# An antibody Fv against a DUF4398 domain-containing protein

The starting design was an antibody Fv that sat across the helices and an acidic loop of a DUF4398 domain-containing protein. All structures and binding outcomes here were computed, not measured.

Target sequence: MAGDVKNESSVHVALMLYKARALRTLGLNTAAREVLTAALRKKRGRSEELLRALRYERACLYEDLGQHRRARSEFEKLYAEAPDYEDVAKRLGL

Starting design: VH: EVQLVESGGGLVQPGGSLKLSCAASGFTFSDSAMNWVRQAPGKGLEWVARIRDKSYRYDTYYADSVKDRFTISRDDSKNTAYLQMNNLKTEDTAVYYCAREPYGYLHAFDYWGQGTLVTVSS VL: QTVVTQEPSLTVSPGGTVTLTCGSSTGAITSSYYVNWVQQKPGQAPRGLIGTTDNKLSGTPARFSGSLLGGKAALTLSGVQPEDEAEYYCLLPYNGGYVFGGGTKLTVL

Structure prediction before any mutation:
């Protein structure tokens, strides 16, 4: 069944997103950022959709950690790719 | 099993207020984003409001048609989402559904309640 | 404001194949748009069918599949059954919230 099985690379990305979100819930924002940074180092064989989700999550963490320039830069890149992506327009004040 | 039960609908005059509740069970409510969706009689679905979970600081989002009149909120200790509706208009007459978004990165409205009817009429 | 467009109605014979489409006024739908599909049978609450463009939700029959097709999102039913007669809505993310399409009424004759 097409929706039940994903390649190992996509499963790994989904697990990293789950891990980062769990760390955020515990208030461990620096650890969550580092999980996402490590996950973003390998792009080969991974869907653009999942990589974009990782980038969005990390940008939100940049904001939470007070790294506002870095967060804005990432949100601007995401906006340029798709103006309607997530809440990026709102986060940019648009 | 996942269940969502809306309550608080009823008949109200224009300019009035109602507060809807969505009581959730069968899942970890605090992990899910929650949505309100309405359907006017004989019409299609219209998204109304969204509230994200704690990891996104409970961020809220509203359709333009209800912005500044409606407030979505949640109480994770009671597994309940709310929709405070103020300054109601006849065009707000609809069945109001709550729907959950699953935990993780999957964007979906996977489970829905049965709805509660709000009638705004003189 | 984004306008989401669906065919108002479609007819299909039992056992046939039908494809419903979903388009956005802001441009082509790509993988970044996270399309959802929702089914509503007459007199019933809606239920989710598909999340994130092509992921079948729990309880979605195998005959339903989601995809991207020619700049639109598509919901394909292969081997349509009489109980598939329903209204089908697509749902697109927009600025942290969502926008529903107008719905497609599928008639099975």
């Amino acid at each position: 069944m097409a929706g039940d099985v994903k390649n190992e690379s996509s499963v790994h990305v989904a697990l990293m997103l789950y891990k980062a979100r769990a760390l955020r819930t515990l208030g461990l924002n620096t650890a969550a950022r580092e999980v996402l940074t490590a996950a973003l180092r390998k792009k080969r064989g991974r869907s653009e959709e999942l990589l974009r989700a990782l980038r969005y999550e990390r940008a939100c963490l940049y904001e939470d950690l007070g790294q506002h320039r870095r967060a804005r830069s990432e949100f601007e890149k995401l906006y340029a790719e798709a103006p309607d992506y997530e809440d990026v327009a709102k986060r940019l004040g648009l | 099993e996942v269940q969502l039960v809306e309550s608080g609908g009823g008949l109200v005059q224009p300019g009035g207020s109602l507060k809807l509740s969505c009581a959730a069970s069968g899942f970890t409510f605090s992990d899910s984003a929650m949505n309100w969706v309405r359907q006017a009689p004989g019409k299609g679905l219209e998204w109304v409001a969204r509230i994200r979970d704690k990891s996104y600081r409970y961020d809220t989002y509203y359709a333009d048609s209800v912005k500044d009149r409606f407030t979505i909120s949640r109480d994770d200790s009671k597994n309940t989402a709310y929709l405070q509706m103020n300054n109601l208009k006849t065009e707000d007459t609809a069945v109001y559904y709550c729907a959950r978004e699953p935990y993780g990165y999957l964007h979906a409205f996977d489970y829905w309640g049965q709805g509660t009817l709000v009638t705004v009429s003189s | 404001q984004t306008v989401v467009t669906q065919e108002p109605s479609l007819t299909v014979s039992p056992g046939g194949t039908v494809t419903l489409t979903c388009g956005s006024s802001t441009g082509a739908i790509t993988s970044s748009y996270y399309v959802n599909w929702v089914q509503q049978k007459p007199g019933q609450a809606p239920r989710g069918l598909i999340g994130t463009t092509d992921n079948k939700l729990s309880g979605t029959p195998a005959r339903f599949s989601g995809s991207l097709l020619g700049g639109k999102a598509a919901l394909t039913l292969s081997g349509v059954q009489p109980e598939d007669e329903a209204e089908y809505y697509c749902l697109l993310p927009y600025n942290g919230g969502y926008v529903f399409g107008g719905g497609t009424k599928l008639t099975v004759l």

Residues are numbered sequentially along each chain. Heavy CDR-H2 reached from target Arg21 and Arg24 to Asp87 and Arg91, while CDR-H3 laid tyrosines against target Ala14, Tyr18 and Leu50. The light chain met target Glu49, Arg52 and the loop around Asp84, Tyr85 and Glu86.

## 1. Light Y34R

Light Y34R was predicted to strengthen binding and became the running best. In CDR-L1, the tyrosine had rested against target Glu49 and hydrogen-bonded to target Tyr85. Arginine instead formed a salt bridge with target Glu86, suggesting that positive charge suited the acidic loop. Heavy Asp31 also gained a salt bridge to target Arg21.

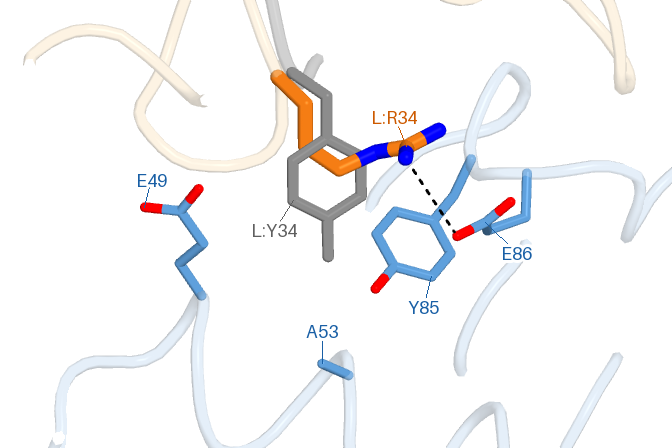
Light Y34R is shown with the old side chain gray, the new one orange, and target Glu49, Tyr85 and Glu86 blue. Here and below, any dashes link polar atoms that lie close in one sampled model; the discussion ignores those that don't recur across predictions.

## 2. Light S31D

Light S31D left predicted affinity about the same and was not kept. The CDR-L1 serine had only grazed target Glu49 and Arg52. Aspartate paired with that arginine but also lay near the glutamate, so attraction and repulsion may have cancelled.

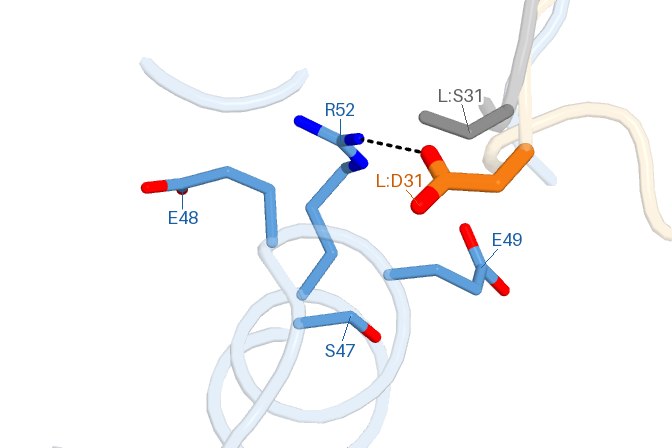
Light S31D is shown beside target Glu49 and Arg52.

## 3. Heavy Y56G

Heavy Y56G was expected to hurt and was set aside. This CDR-H2 tyrosine had packed against target Arg24 and Glu57, hydrogen-bonding to the latter. Glycine made no lasting contact, and its flexibility may also have loosened the loop.

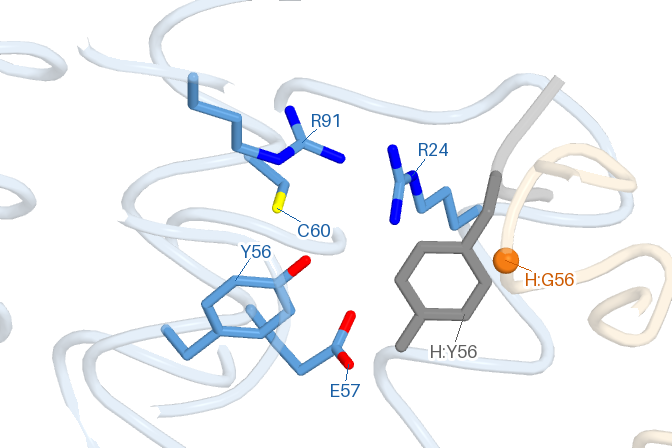
Heavy Y56G is shown with target Arg24, Tyr56 and Glu57.

## 4. Light R34K

With light R34K, predicted binding was essentially unchanged, so arginine stayed. Lysine preserved the salt bridge to target Glu86, implying that the charge mattered more than the group carrying it.

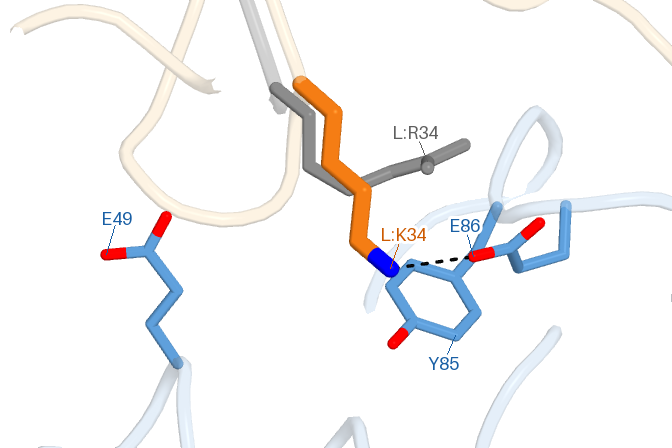
Light R34K is shown near target Tyr85 and Glu86.

## 5. Heavy R52L

Heavy R52L brought a large predicted loss and was dropped. The CDR-H2 arginine had hydrogen-bonded to target Tyr56 and formed a salt bridge with target Asp87, despite lying near target Arg91. Leucine can make neither bond, a plausible cause, but the variant could not be placed reliably on the target, so its contacts were unknown.

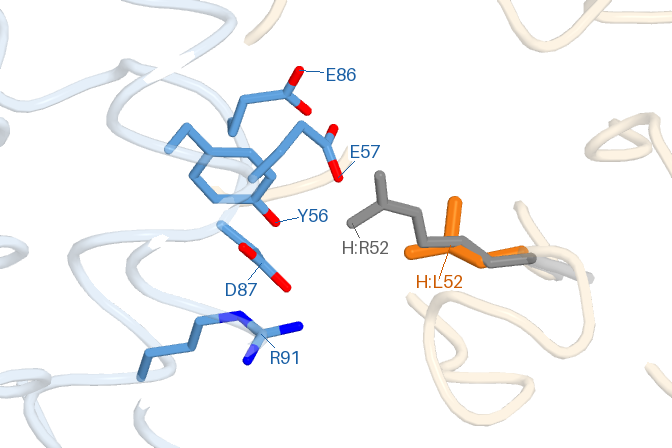
Heavy R52L is overlaid on the earlier design's pose, near target Tyr56, Asp87 and Arg91.

## 6. Heavy D31G

Heavy D31G made little difference to predicted affinity and was not adopted. Glycine gave up the CDR-H1 aspartate's packing and salt bridge with target Arg21. That pairing was apparently dispensable: a salt bridge in a structure need not contribute much.

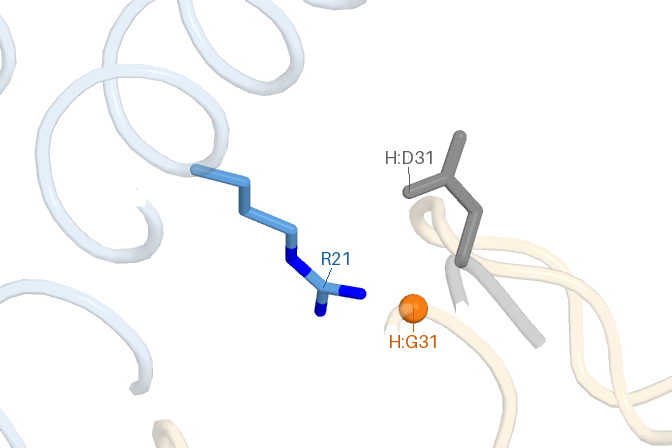
Heavy D31G is shown beside target Arg21.

## 7. Light G96R

Predicted affinity decreased with light G96R, so glycine remained. Its backbone, in CDR-L3, had hydrogen-bonded to the backbone of target Glu86. Arginine lost that bond and reached target Lys90 and Leu94 instead, while heavy Thr60 and Tyr61 lost their hold on that lysine. The bulky side chain probably disturbed a close fit.

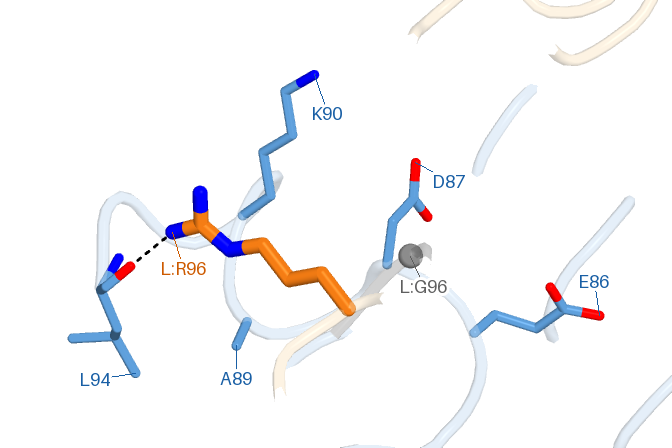
Light G96R is shown with target Glu86, Lys90 and Leu94.

## 8. Heavy S55P

Heavy S55P produced a large predicted gain and joined light Y34R in the running best. The CDR-H2 serine had contacted target Arg24 through packing and a backbone hydrogen bond. Proline kept both and also nestled against target Arg21 and Thr25. Its ring probably fitted this helix surface better and may have stiffened the loop.

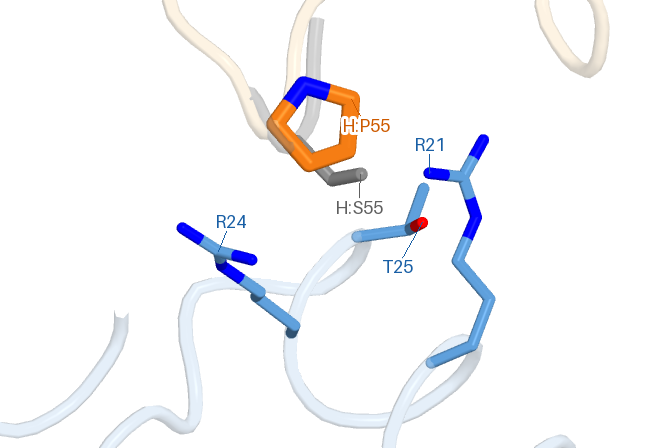
Heavy S55P is shown against target Arg21, Arg24 and Thr25.

## 9. Light S32E

Light S32E was predicted to weaken binding greatly and was discarded. The CDR-L1 serine had leaned on target Arg52, whereas glutamate touched target Ala82 and formed no salt bridge. Nearby target acids may have disfavored another negative charge, though the contacts alone did not explain so large a change.

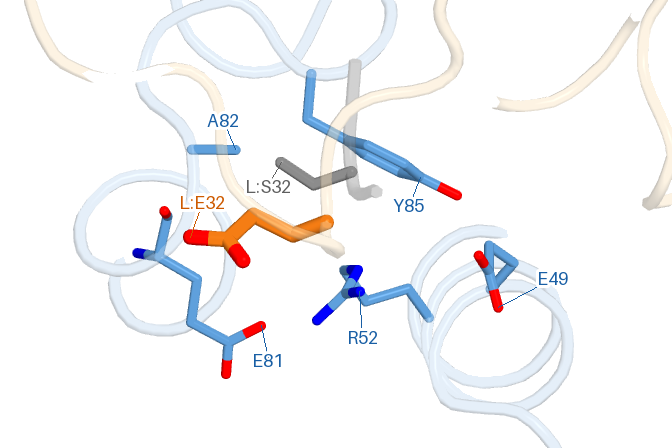
Light S32E is shown among target Glu49, Arg52, Glu81 and Ala82.

## 10. Heavy R50A+D53F+D59S

Predicted affinity decreased sharply with heavy R50A+D53F+D59S, and the running best stood. In CDR-H2, heavy Arg50 had formed a salt bridge with target Glu86, heavy Asp53 with target Arg21, and heavy Asp59 with target Arg91. None of the replacements held a stable contact. Lost charge pairing was the likely cause, but this design could not apportion the blame.

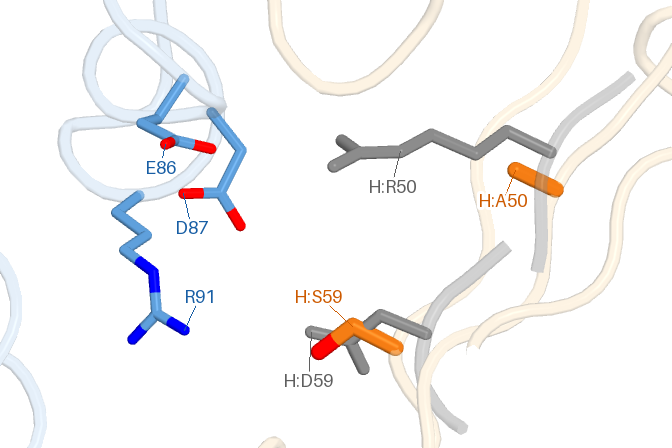
Heavy R50A+D59S is shown with target Glu86, Asp87 and Arg91.

## 11. Light S32Q

Light S32Q was expected neither to help nor to hurt, and serine stayed. Glutamine retained the contact with target Arg52 and added target Ala82. Because glutamine resembles glutamate in size but is neutral, this pointed to charge as glutamate's problem.

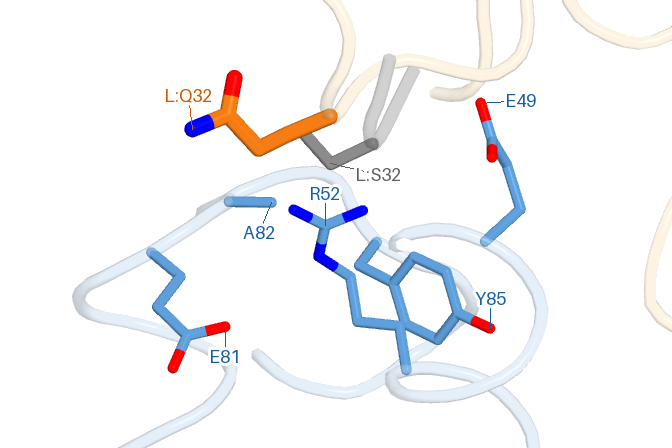
Light S32Q is shown beside target Arg52 and Ala82.

## 12. Light Y33N+T52S+P93T

Predicted affinity increased with light Y33N+T52S+P93T, and all three mutations entered the running best. In CDR-L3, threonine hydrogen-bonded to the backbone of target Asp84, a residue that proline had only brushed. Light Asn33, like the tyrosine before it, hardly met that aspartate, and light Ser52 in CDR-L2 made less contact with target Glu49 than threonine had. The new bond may have helped, but no mutation was tested alone.

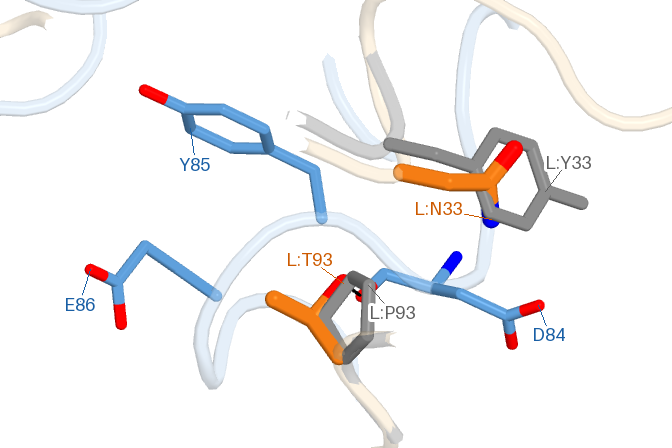
Light Y33N+P93T is shown near target Asp84, Tyr85 and Glu86.

## 13. Light R34Y

Light R34Y, restoring the starting residue, gave a predicted loss, so arginine was retained. Tyrosine still lay against target Tyr85 and added a hydrogen bond to it, but the salt bridge to target Glu86 disappeared, as did those from heavy Arg50 and Arg52 to the same glutamate. This again suggested a preference for positive charge here.

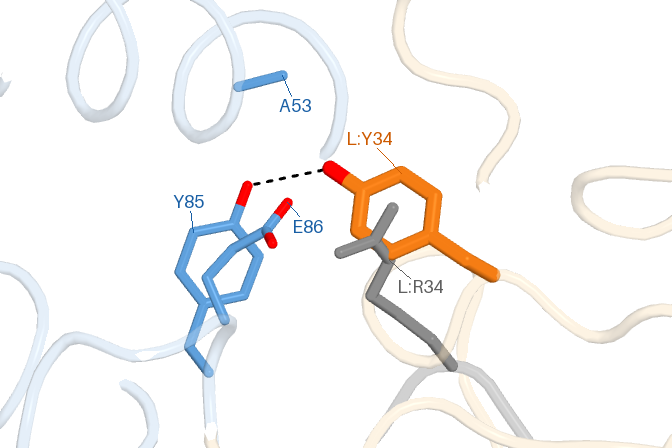
Light R34Y is shown with target Tyr85 and Glu86.

## 14. Light S32R

Light S32R was expected to hurt and was not carried forward. Arginine extended serine's contact with target Arg52 to target Glu81 and Ala82, but brought its positive charge close to the target arginine. With acidic and basic neighbors alike, this position seemed to prefer a neutral side chain.

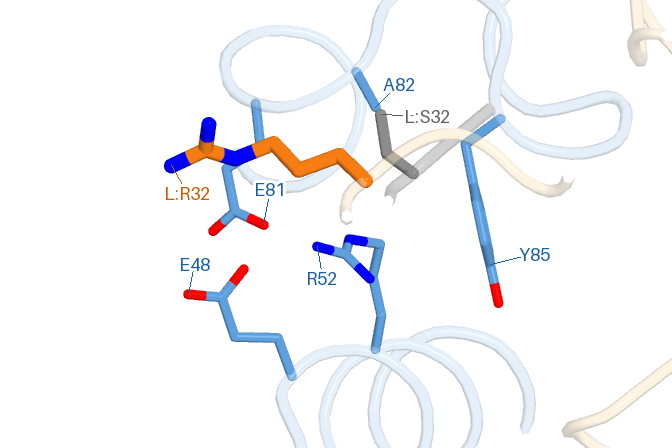
Light S32R is shown among target Arg52, Glu81 and Ala82.

## 15. Heavy D53I

Heavy D53I was predicted to weaken binding severely and was rejected. Isoleucine lost the aspartate's salt bridge to target Arg21 and found no steady partner, while heavy Asp31 and Pro55 also let go of that arginine. Heavy Asp53 may therefore have organized this patch, consistent with design 10.

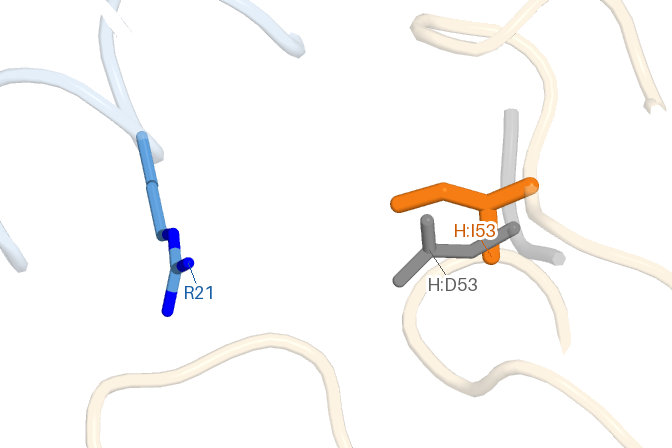
Heavy D53I is shown beside target Arg21.

## The overall best and what the target wants

Design 12 was the overall best, with a large predicted gain over the start. It carried heavy S55P and light Y33N+Y34R+T52S+P93T, and its interface was modelled with confidence.

Final design: VH: EVQLVESGGGLVQPGGSLKLSCAASGFTFSDSAMNWVRQAPGKGLEWVARIRDKPYRYDTYYADSVKDRFTISRDDSKNTAYLQMNNLKTEDTAVYYCAREPYGYLHAFDYWGQGTLVTVSS VL: QTVVTQEPSLTVSPGGTVTLTCGSSTGAITSSNRVNWVQQKPGQAPRGLIGSTDNKLSGTPARFSGSLLGGKAALTLSGVQPEDEAEYYCLLTYNGGYVFGGGTKLTVL

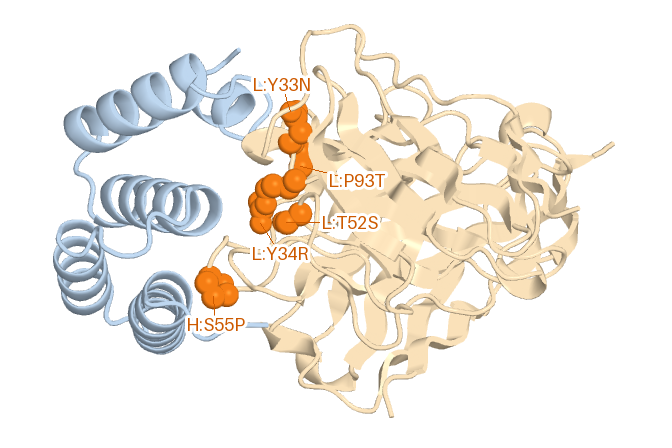
The final complex is shown with the target pale blue, the binder pale orange, and side chains that differ from the start as orange spheres.

The predictions favor matched charges at particular sites: arginine or lysine at light 34 for target Glu86, arginine at heavy 52 for target Glu86 and Asp87, and aspartate at heavy 53 for target Arg21. Against the target helices, they favor proline at heavy 55 and tyrosine at heavy 56. Along the acidic loop's backbone, they favor glycine at light 96 and possibly threonine at light 93.

They disfavor hydrophobic replacements for heavy Arg52 or Asp53, removal of the heavy Tyr56 side chain, and a bulky arginine at light 96. At light 32, they favor neutral serine or glutamine over a charge of either sign.